# Nanobody mutations against a Halomonas DUF3568 family protein

The site on this Halomonas DUF3568 family protein mixes oily and polar chemistry. Leucine, methionine, proline and aromatic side chains from its helices and strands lie among acids and hydroxyl groups. A binder has to cover the nonpolar surface while leaving each polar group with a partner or with access to water.

The binder here is a 118-residue nanobody (VHH). All structures are computer models, and every effect on binding is predicted from them rather than measured.

Target sequence: MRRWLLGFVLTVTLGGCASMAPPAPAEPATGNVPGSVVEVLDESMALLMESGYVIRHADADLGRVEAILGRWPGYRVRLEVQPAERGSRVEMTALRGGYPLPPDLLEPWLMTLRSRLGSGL

Starting nanobody: EVQLVESGGGLVQPGGSLTLSCAASGFTFSFSVMAWYRQAPGKKRELVAGILVDGGTYYMDSVKGRFTISRDNAKNSVYLQMNSLRAEDTAVYYCAAVDFRGGFLFYWGQGTLVTVSS

Folding the sequences together gives this model.
Amino acid sequence: MRRWLLGFVLTVTLGGCASMAPPAPAEPATGNVPGSVVEVLDESMALLMESGYVIRHADADLGRVEAILGRWPGYRVRLEVQPAERGSRVEMTALRGGYPLPPDLLEPWLMTLRSRLGSGL
Amino acid sequence: EVQLVESGGGLVQPGGSLTLSCAASGFTFSFSVMAWYRQAPGKKRELVAGILVDGGTYYMDSVKGRFTISRDNAKNSVYLQMNSLRAEDTAVYYCAAVDFRGGFLFYWGQGTLVTVSS
């Protein structure tokens, strides 16, 4: 009885802990955009700053931008930009409250970026 | 309170047409990217179409040329015209509003079921 009661209590506790499963690994949203790596990084930083982000890191040689928004629950965005045959390829990840956002939620931002680069903003 | 209310879903035969509507309230509609997402049973949610603040549109490849998204800022409404419907278009369709100025603030409707079946 005492062993069974301890096992029962641990099972109930573990059930509660199981609801706190670790976040899945981030899958990036990807897209092709017009422009050079530098042009894409510049426009990406502009769009992020218009969205209220603070640029934490930008490296034109590596094609990287990292930005944060401290507004609850907290956001971190990472862009990686590489040359492509007809412009650049962008990979985007974001964390919301420390959890990865699914890539389908990042696609509207990438489409906004592409539109701005195509219009010569 | 933010509300997105979809309507216009239903049963339709292959090759048929439907118009989905989404009425929005409780936020500044003109500052939002509006989008339609869909989710079929057992599948990941996917972005179907979106319309940018400046009126630019985008579509997933499988619906391009068949679906048309539009918005009416005066009516706080977004629409999805769906033509040449196929069985694989069967899903629950969700209206979404995305405001990047507050991070990735997503507002979701309750969904409307579209069934394409002979």

Numbering runs sequentially along each chain and follows no antibody scheme. All mutations are in the binder, and each mutant is built on and compared with the baseline, the best design up to that point.

## 1. Positions 31 and 56

This mutant changes phenylalanine 31 to leucine in CDR1 and glycine 56 to serine in CDR2. Neither original residue has a steady contact with the target. I'd call the pair a predicted winner for binding, and both mutations enter the baseline.

Leu31 stays clear of the target, while Ser56 grazes target Ser115. A small hydroxyl group plausibly suits that polar neighbor, but neither mutation is tested alone, so the credit cannot be assigned.

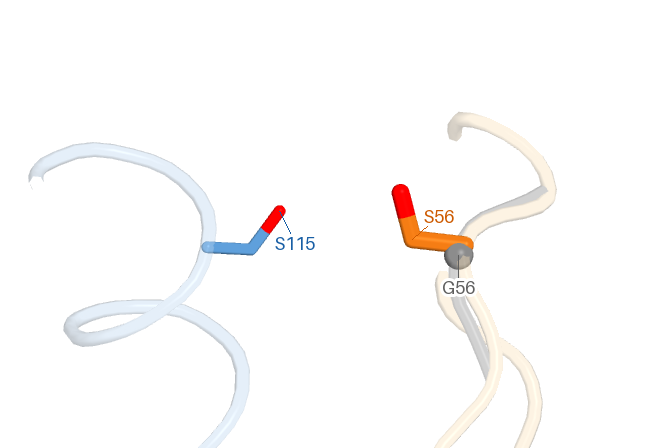
Glycine 56 to serine beside target Ser115, with the old residue in gray, the new one in orange and the target's residues in blue. Here and below, any dashes link polar atoms that lie close in one sampled model; the text goes by what most predictions agree on, which may be fewer bonds.

## 2. Positions 101 and 103

Two CDR3 mutations come together, arginine 101 to phenylalanine and glycine 103 to threonine. The arginine lightly touches target Ser51 and Arg71, and the glycine brushes target Tyr53, Leu69 and Tyr75. The prediction flags a possible large loss of affinity, so the baseline stays.

The model cannot place this mutant on the target with confidence. Losing the arginine, crowding the glycine's position, or both could be responsible.

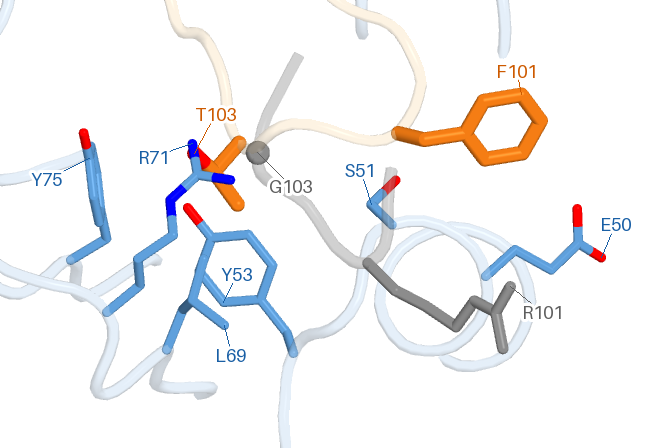
Arginine 101 to phenylalanine and glycine 103 to threonine, with target Ser51, Tyr53, Leu69, Arg71 and Tyr75.

## 3. Position 101

Changing arginine 101 to leucine replaces the same side chain near target Ser51 and Arg71, with binder Gly103 intact. If this mutation is applied, binding is expected to go down sharply. It is not kept.

The leucine finds no lasting contact. Binder Phe100 gains packing on target Thr112, but binder Phe104 loses target Tyr75. The arginine may help shape CDR3, since its own faint contacts hardly explain so large an effect.

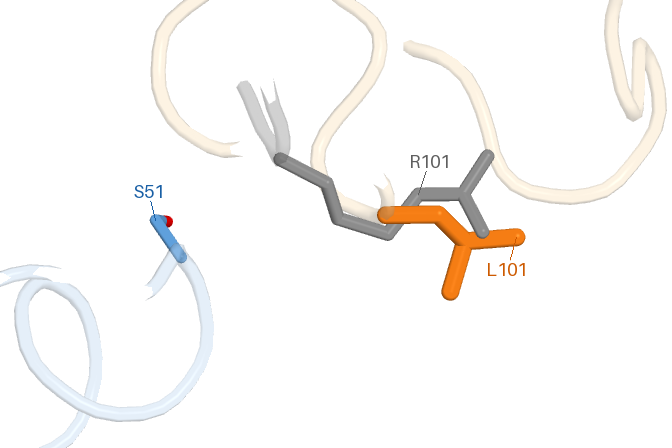
Arginine 101 to leucine, with target Ser51.

## 4. Positions 54 and 104

The mutations are aspartate 54 to glutamate in CDR2 and phenylalanine 104 to proline in CDR3. The aspartate just reaches target Ser115, while the phenylalanine nestles among target Tyr75, Val77, Met92, Leu101, Leu106 and Trp109. For this pair, the model expects binding to fall, and neither is retained.

Glu54 hydrogen-bonds to target Ser115, and the backbone of binder Phe100 to target Ser51. Pro104, however, packs only against target Tyr53 and Tyr75. The lost nonpolar contact probably outweighs the new hydrogen bonds.

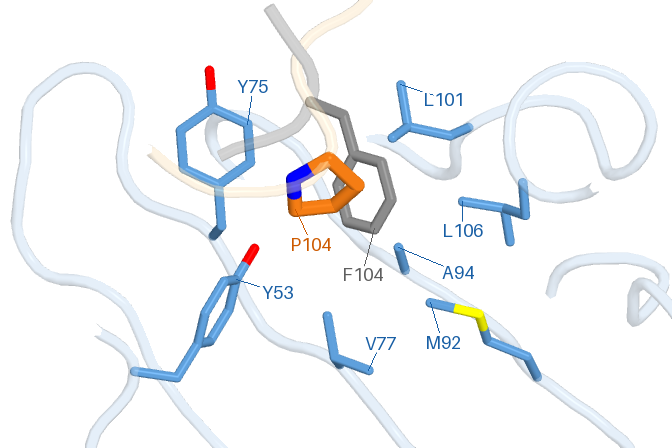
Phenylalanine 104 to proline, with target Tyr53, Tyr75, Val77, Met92, Leu101 and Leu106.

## 5. Position 99

Aspartate 99 to asparagine removes a charge from a CDR3 residue with no regular target contact. The mutant is predicted to be about as good a binder as the baseline, which keeps Asp99.

Asn99 makes no steady contact either, suggesting that this charge matters little to the interface.

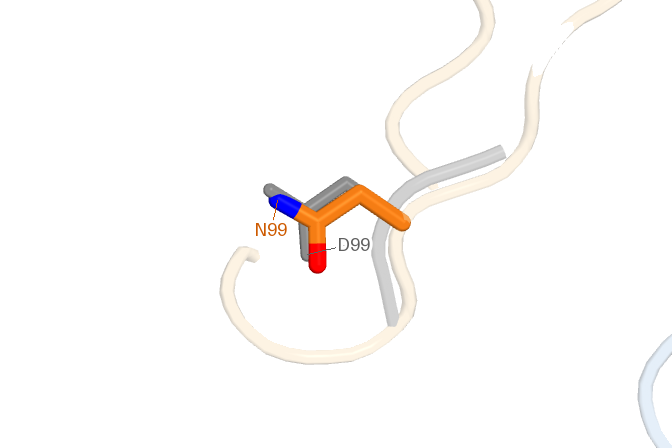
Aspartate 99 to asparagine, with no target residue close enough to draw.

## 6. Position 100

Phenylalanine 100 to tyrosine adds a hydroxyl to a CDR3 ring that rests on target Pro108 and Trp109. Against the baseline, this mutant loses heavily on predicted affinity and is dropped.

Tyr100 keeps both contacts and adds a hydrogen bond to the backbone of target Trp109, so the contacts alone do not explain the loss. Stripping water from the hydroxyl may cost more than the new bond repays.

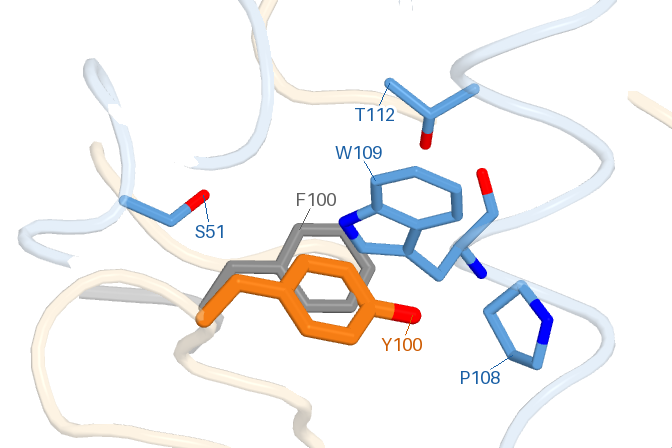
Phenylalanine 100 to tyrosine, with target Ser51, Pro108, Trp109 and Thr112.

## 7. Position 52

Leucine 52 to tyrosine alters a CDR2 residue lying against target Met111 and Thr112. I'd call it a loser for predicted binding by a wide margin, and Leu52 stays.

No reliable bound arrangement emerges. A long, rigid ring may not fit where the leucine meets the target helix.

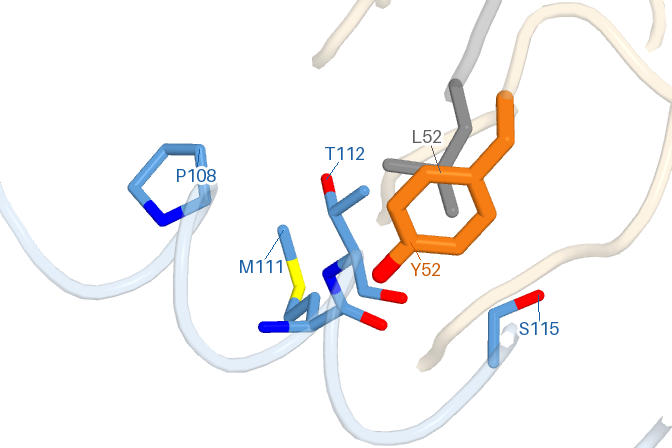
Leucine 52 to tyrosine, with target Pro108, Met111, Thr112 and Ser115.

## 8. Positions 58 and 106

This mutant combines tyrosine 58 to methionine in CDR2 with phenylalanine 106 to tyrosine in CDR3. The original rings cover target Met111 and Leu105, respectively. The model flags a possible affinity loss, and the baseline is unchanged.

Both new residues keep those partners, and Tyr106 adds a hydrogen bond to the backbone of target Leu105. Binder Leu47, though, loses its packing on target Glu107. Either the missing ring at 58 or the extra hydroxyl at 106 could disturb the fit.

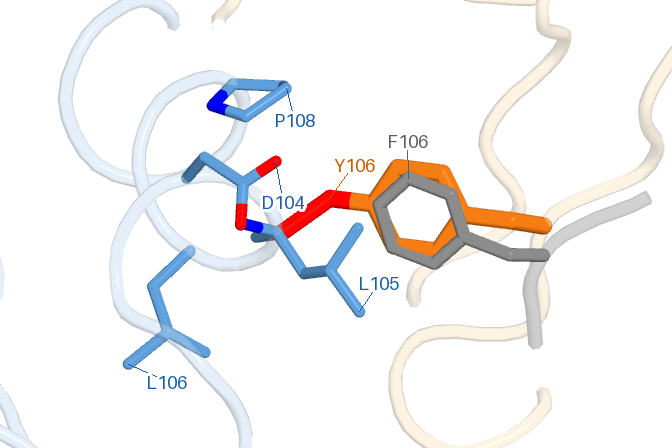
Phenylalanine 106 to tyrosine, with target Asp104, Leu105, Leu106 and Pro108.

## 9. Position 33

Valine 33 to isoleucine adds one carbon to a CDR1 side chain that skims target Pro108 and Thr112. With this mutation applied, binding is predicted to go up, and Ile33 joins the baseline.

The isoleucine touches the same residues just as lightly, while the backbone of binder Leu47 gains a hydrogen bond to target Asp104. The added bulk may fill a small gap and help the nanobody settle against the helix.

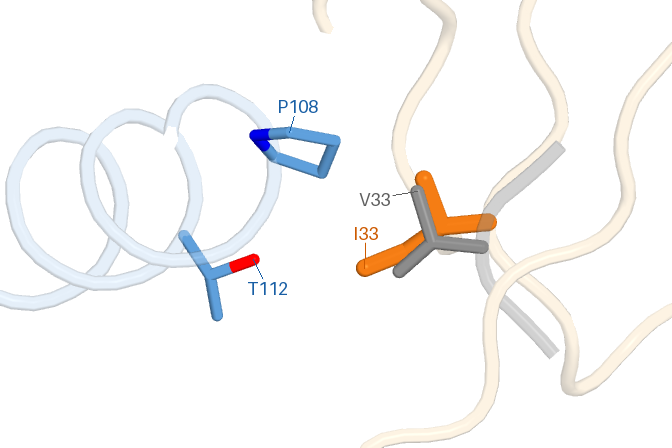
Valine 33 to isoleucine, with target Pro108 and Thr112.

## 10. Position 32

Serine 32 to phenylalanine puts a ring at a CDR1 position that has no steady target contact. Here the model expects binding to rise, and Phe32 is carried forward.

The ring does not engage the target either. In the binder framework, Arg45 gains a salt bridge to target Asp104 and packing on target Leu105, while Leu47 gives up its backbone hydrogen bond. The benefit is probably indirect, perhaps through packing within the binder's loops.

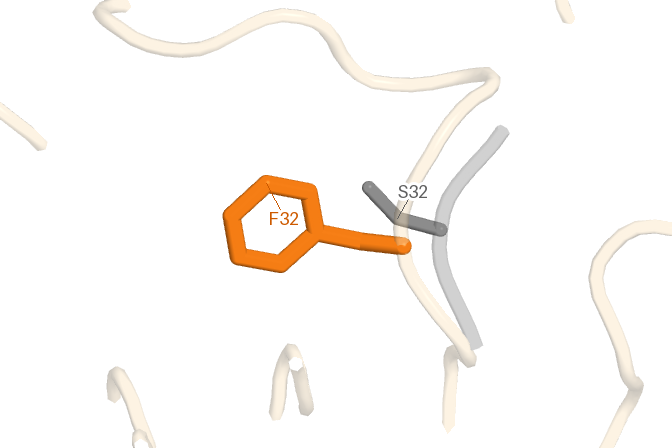
Serine 32 to phenylalanine, with no target residue near enough to show.

## 11. Positions 58 and 106

The mutations are tyrosine 58 to phenylalanine and phenylalanine 106 to leucine, at the residues that sit on target Met111 and Leu105. This mutant is modelled as a far worse binder than the baseline and is set aside.

Phe58 contacts target Pro108 and Met111, and the new leucine still meets target Leu105. However, binder Arg45 loses target Leu105, and binder Leu52 loses target Met111. Packing along the helix seems to loosen, though neither mutation can be singled out.

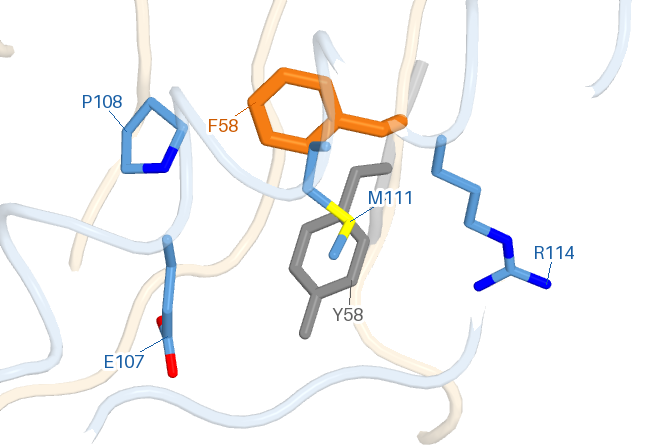
Tyrosine 58 to phenylalanine, with target Glu107, Pro108, Met111 and Arg114.

## 12. Position 33

Isoleucine 33 to leucine moves the branch point of the side chain that brushes target Pro108 and Thr112. Against the baseline, the mutant loses on computed affinity, so Ile33 remains.

Leu33 packs against target Pro108 and Met111, but the backbone hydrogen bond between binder Gly102 and target Ser51 disappears. Since the two side chains are isomers, shape is the likely cause: branching next to the backbone may better support the neighboring CDR3.

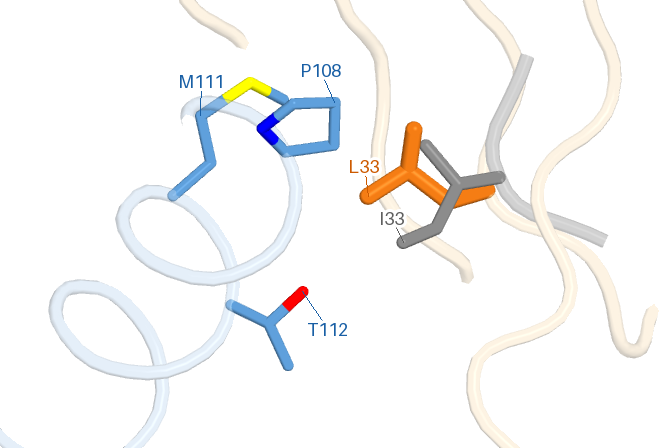
Isoleucine 33 to leucine, with target Pro108, Met111 and Thr112.

## 13. Position 56

Serine 56 to threonine adds a methyl group to a CDR2 residue that, in the current baseline, hydrogen-bonds to target Ser115. I'd call this neutral for predicted binding, and Ser56 is retained.

Thr56 makes only glancing contact with that serine, which suggests that the hydrogen bond is worth little, perhaps because water can replace it.

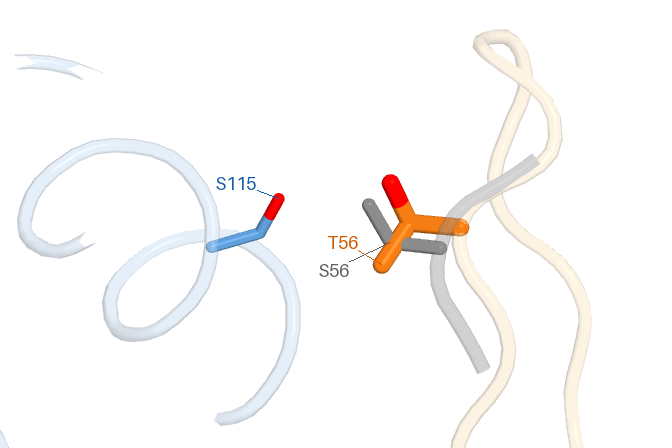
Serine 56 to threonine, with target Ser115.

## 14. Position 100

Phenylalanine 100 to isoleucine swaps the ring on target Pro108 and Trp109 for a branched aliphatic group. The prediction flags it as possibly making no difference to affinity, and the baseline keeps Phe100.

Ile100 holds both contacts, adds the target's Leu47 and Thr112, and hydrogen-bonds through its backbone to target Ser51. Binder Ile33 gains packing on target Pro108, while binder Arg45 and Phe104 lose target Leu105 and Ala94, respectively. Taken with the tyrosine mutant, this suggests that nonpolar character matters more here than aromaticity.

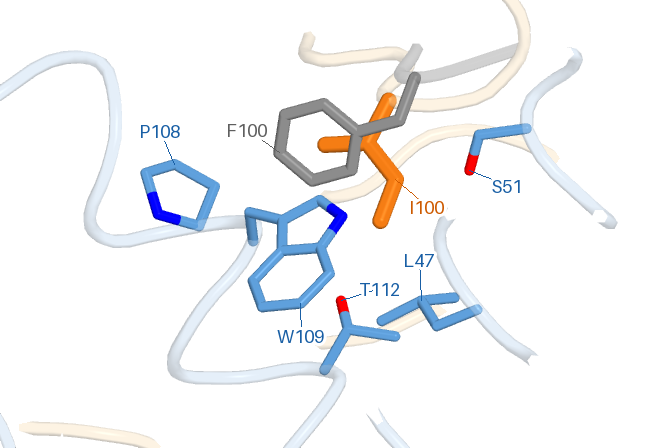
Phenylalanine 100 to isoleucine, with target Leu47, Ser51, Pro108, Trp109 and Thr112.

## 15. Position 104

Phenylalanine 104 to leucine changes the CDR3 residue now surrounded by target Tyr75, Val77, Met92, Ala94, Leu101, Leu106 and Trp109. If it is applied, modelled binding goes down, so the phenylalanine stays.

Leu104 reaches only target Tyr75 and Leu101. Binder Ile33 and Leu47 gain contacts, but binder Arg45 loses its salt bridge and packing, and Gly102 its backbone hydrogen bond. Like proline, leucine appears too small to fill this pocket.

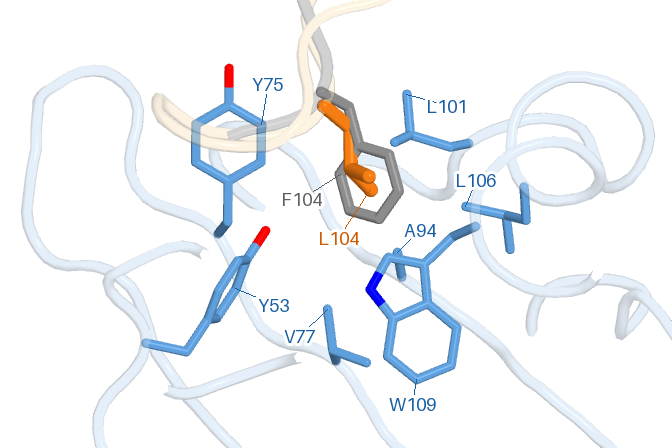
Phenylalanine 104 to leucine, with target Tyr75, Val77, Ala94, Leu101, Leu106 and Trp109.

## 16. Position 51

Isoleucine 51 to phenylalanine enlarges a CDR2 residue in marginal contact with target Met111. The model expects binding to hold, and the baseline stays as it is.

Phe51 has no steady target contact. Binder Leu47 picks up target Pro108 as binder Leu52 loses target Thr112, shifts that may roughly cancel.

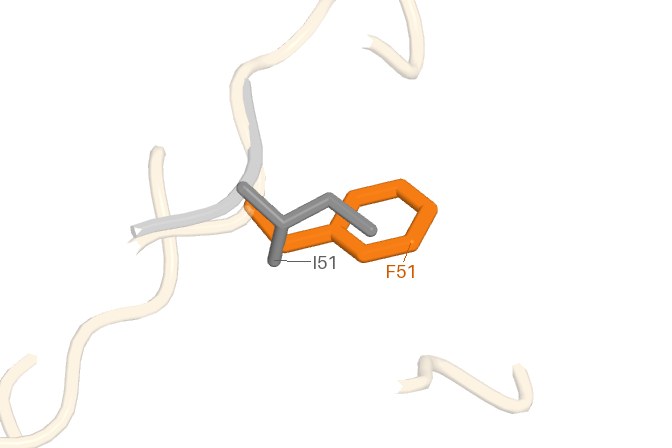
Isoleucine 51 to phenylalanine, with no target residue within drawing range.

## 17. Position 102

Glycine 102 to asparagine adds a side chain where the CDR3 backbone hydrogen-bonds to the backbone of target Ser51. The mutant is predicted to bind about as well as the baseline and is not adopted.

Asn102 instead packs against target Arg71 and hydrogen-bonds to it. One polar interaction apparently stands in for another.

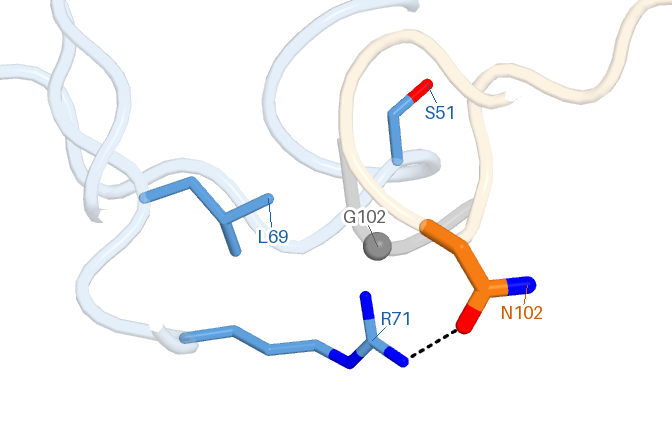
Glycine 102 to asparagine, with target Ser51, Leu69 and Arg71.

## 18. Position 103

Glycine 103 to isoleucine places a nonpolar side chain where CDR3 passes lightly over target Ser51, Tyr53, Leu69 and Tyr75. Against the baseline, it loses badly on predicted affinity, and Gly103 is kept.

Ile103 meets different partners, target Met92 and Trp109. Binder Phe104 gains target Tyr53, while binder Arg45 and Leu52 lose target Leu105 and Thr112, respectively. The binder seems to shift to accommodate a side chain for which the original arrangement has no room.

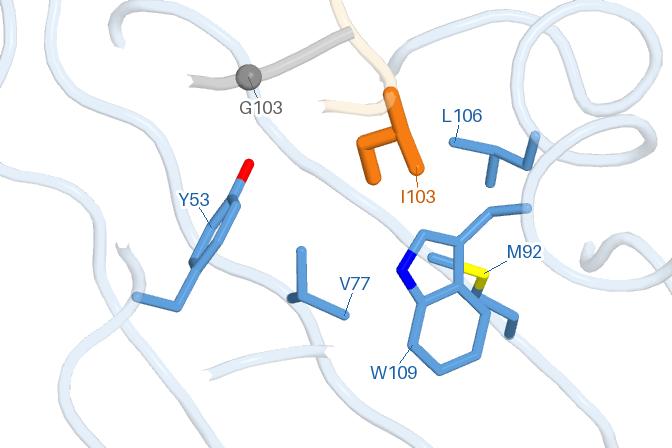
Glycine 103 to isoleucine, with the old binder overlaid on the new pose beside target Tyr53, Val77, Met92, Leu106 and Trp109.

## The resulting design and what the target wants

The best design carries phenylalanine 31 to leucine, serine 32 to phenylalanine, valine 33 to isoleucine and glycine 56 to serine. It is predicted to bind far better than the start, and its interface is modelled with confidence.

Final sequence: EVQLVESGGGLVQPGGSLTLSCAASGFTFSLFIMAWYRQAPGKKRELVAGILVDGSTYYMDSVKGRFTISRDNAKNSVYLQMNSLRAEDTAVYYCAAVDFRGGFLFYWGQGTLVTVSS

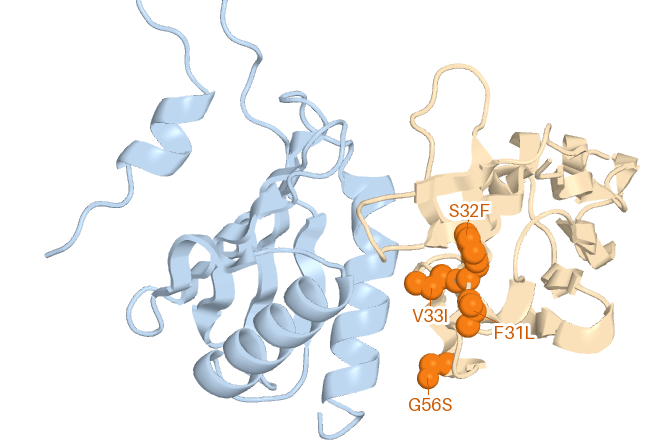
The whole final complex, with the target in pale blue, the binder in pale orange and the side chains that differ from the start as orange spheres.

The predictions favor a nonpolar core built around binder Phe104, whose ring fills the pocket between the target's strands and helix. Binder position 100 suits phenylalanine or isoleucine against target Pro108 and Trp109. Binder Leu52 and Tyr58 cover target Met111, and binder Phe106 and Trp108 cover target Leu105. The framework supplies polar partners, with Tyr37 and Arg45 engaging target Asp104 and Lys44 pairing with target Glu27.

Around that core, the predictions favor isoleucine at binder position 33, phenylalanine at 32, arginine at 101 and glycine at 103, although these touch the target little or not at all. Positions 51, 56, 99 and 102 tolerate the alternatives tried. The models argue against tyrosine at 52 or 100, a smaller residue at 104, branched side chains at 103 and the paired replacements at 58 and 106. An extra hydrogen bond is not enough to raise predicted affinity here, so preserving the nonpolar fit comes first.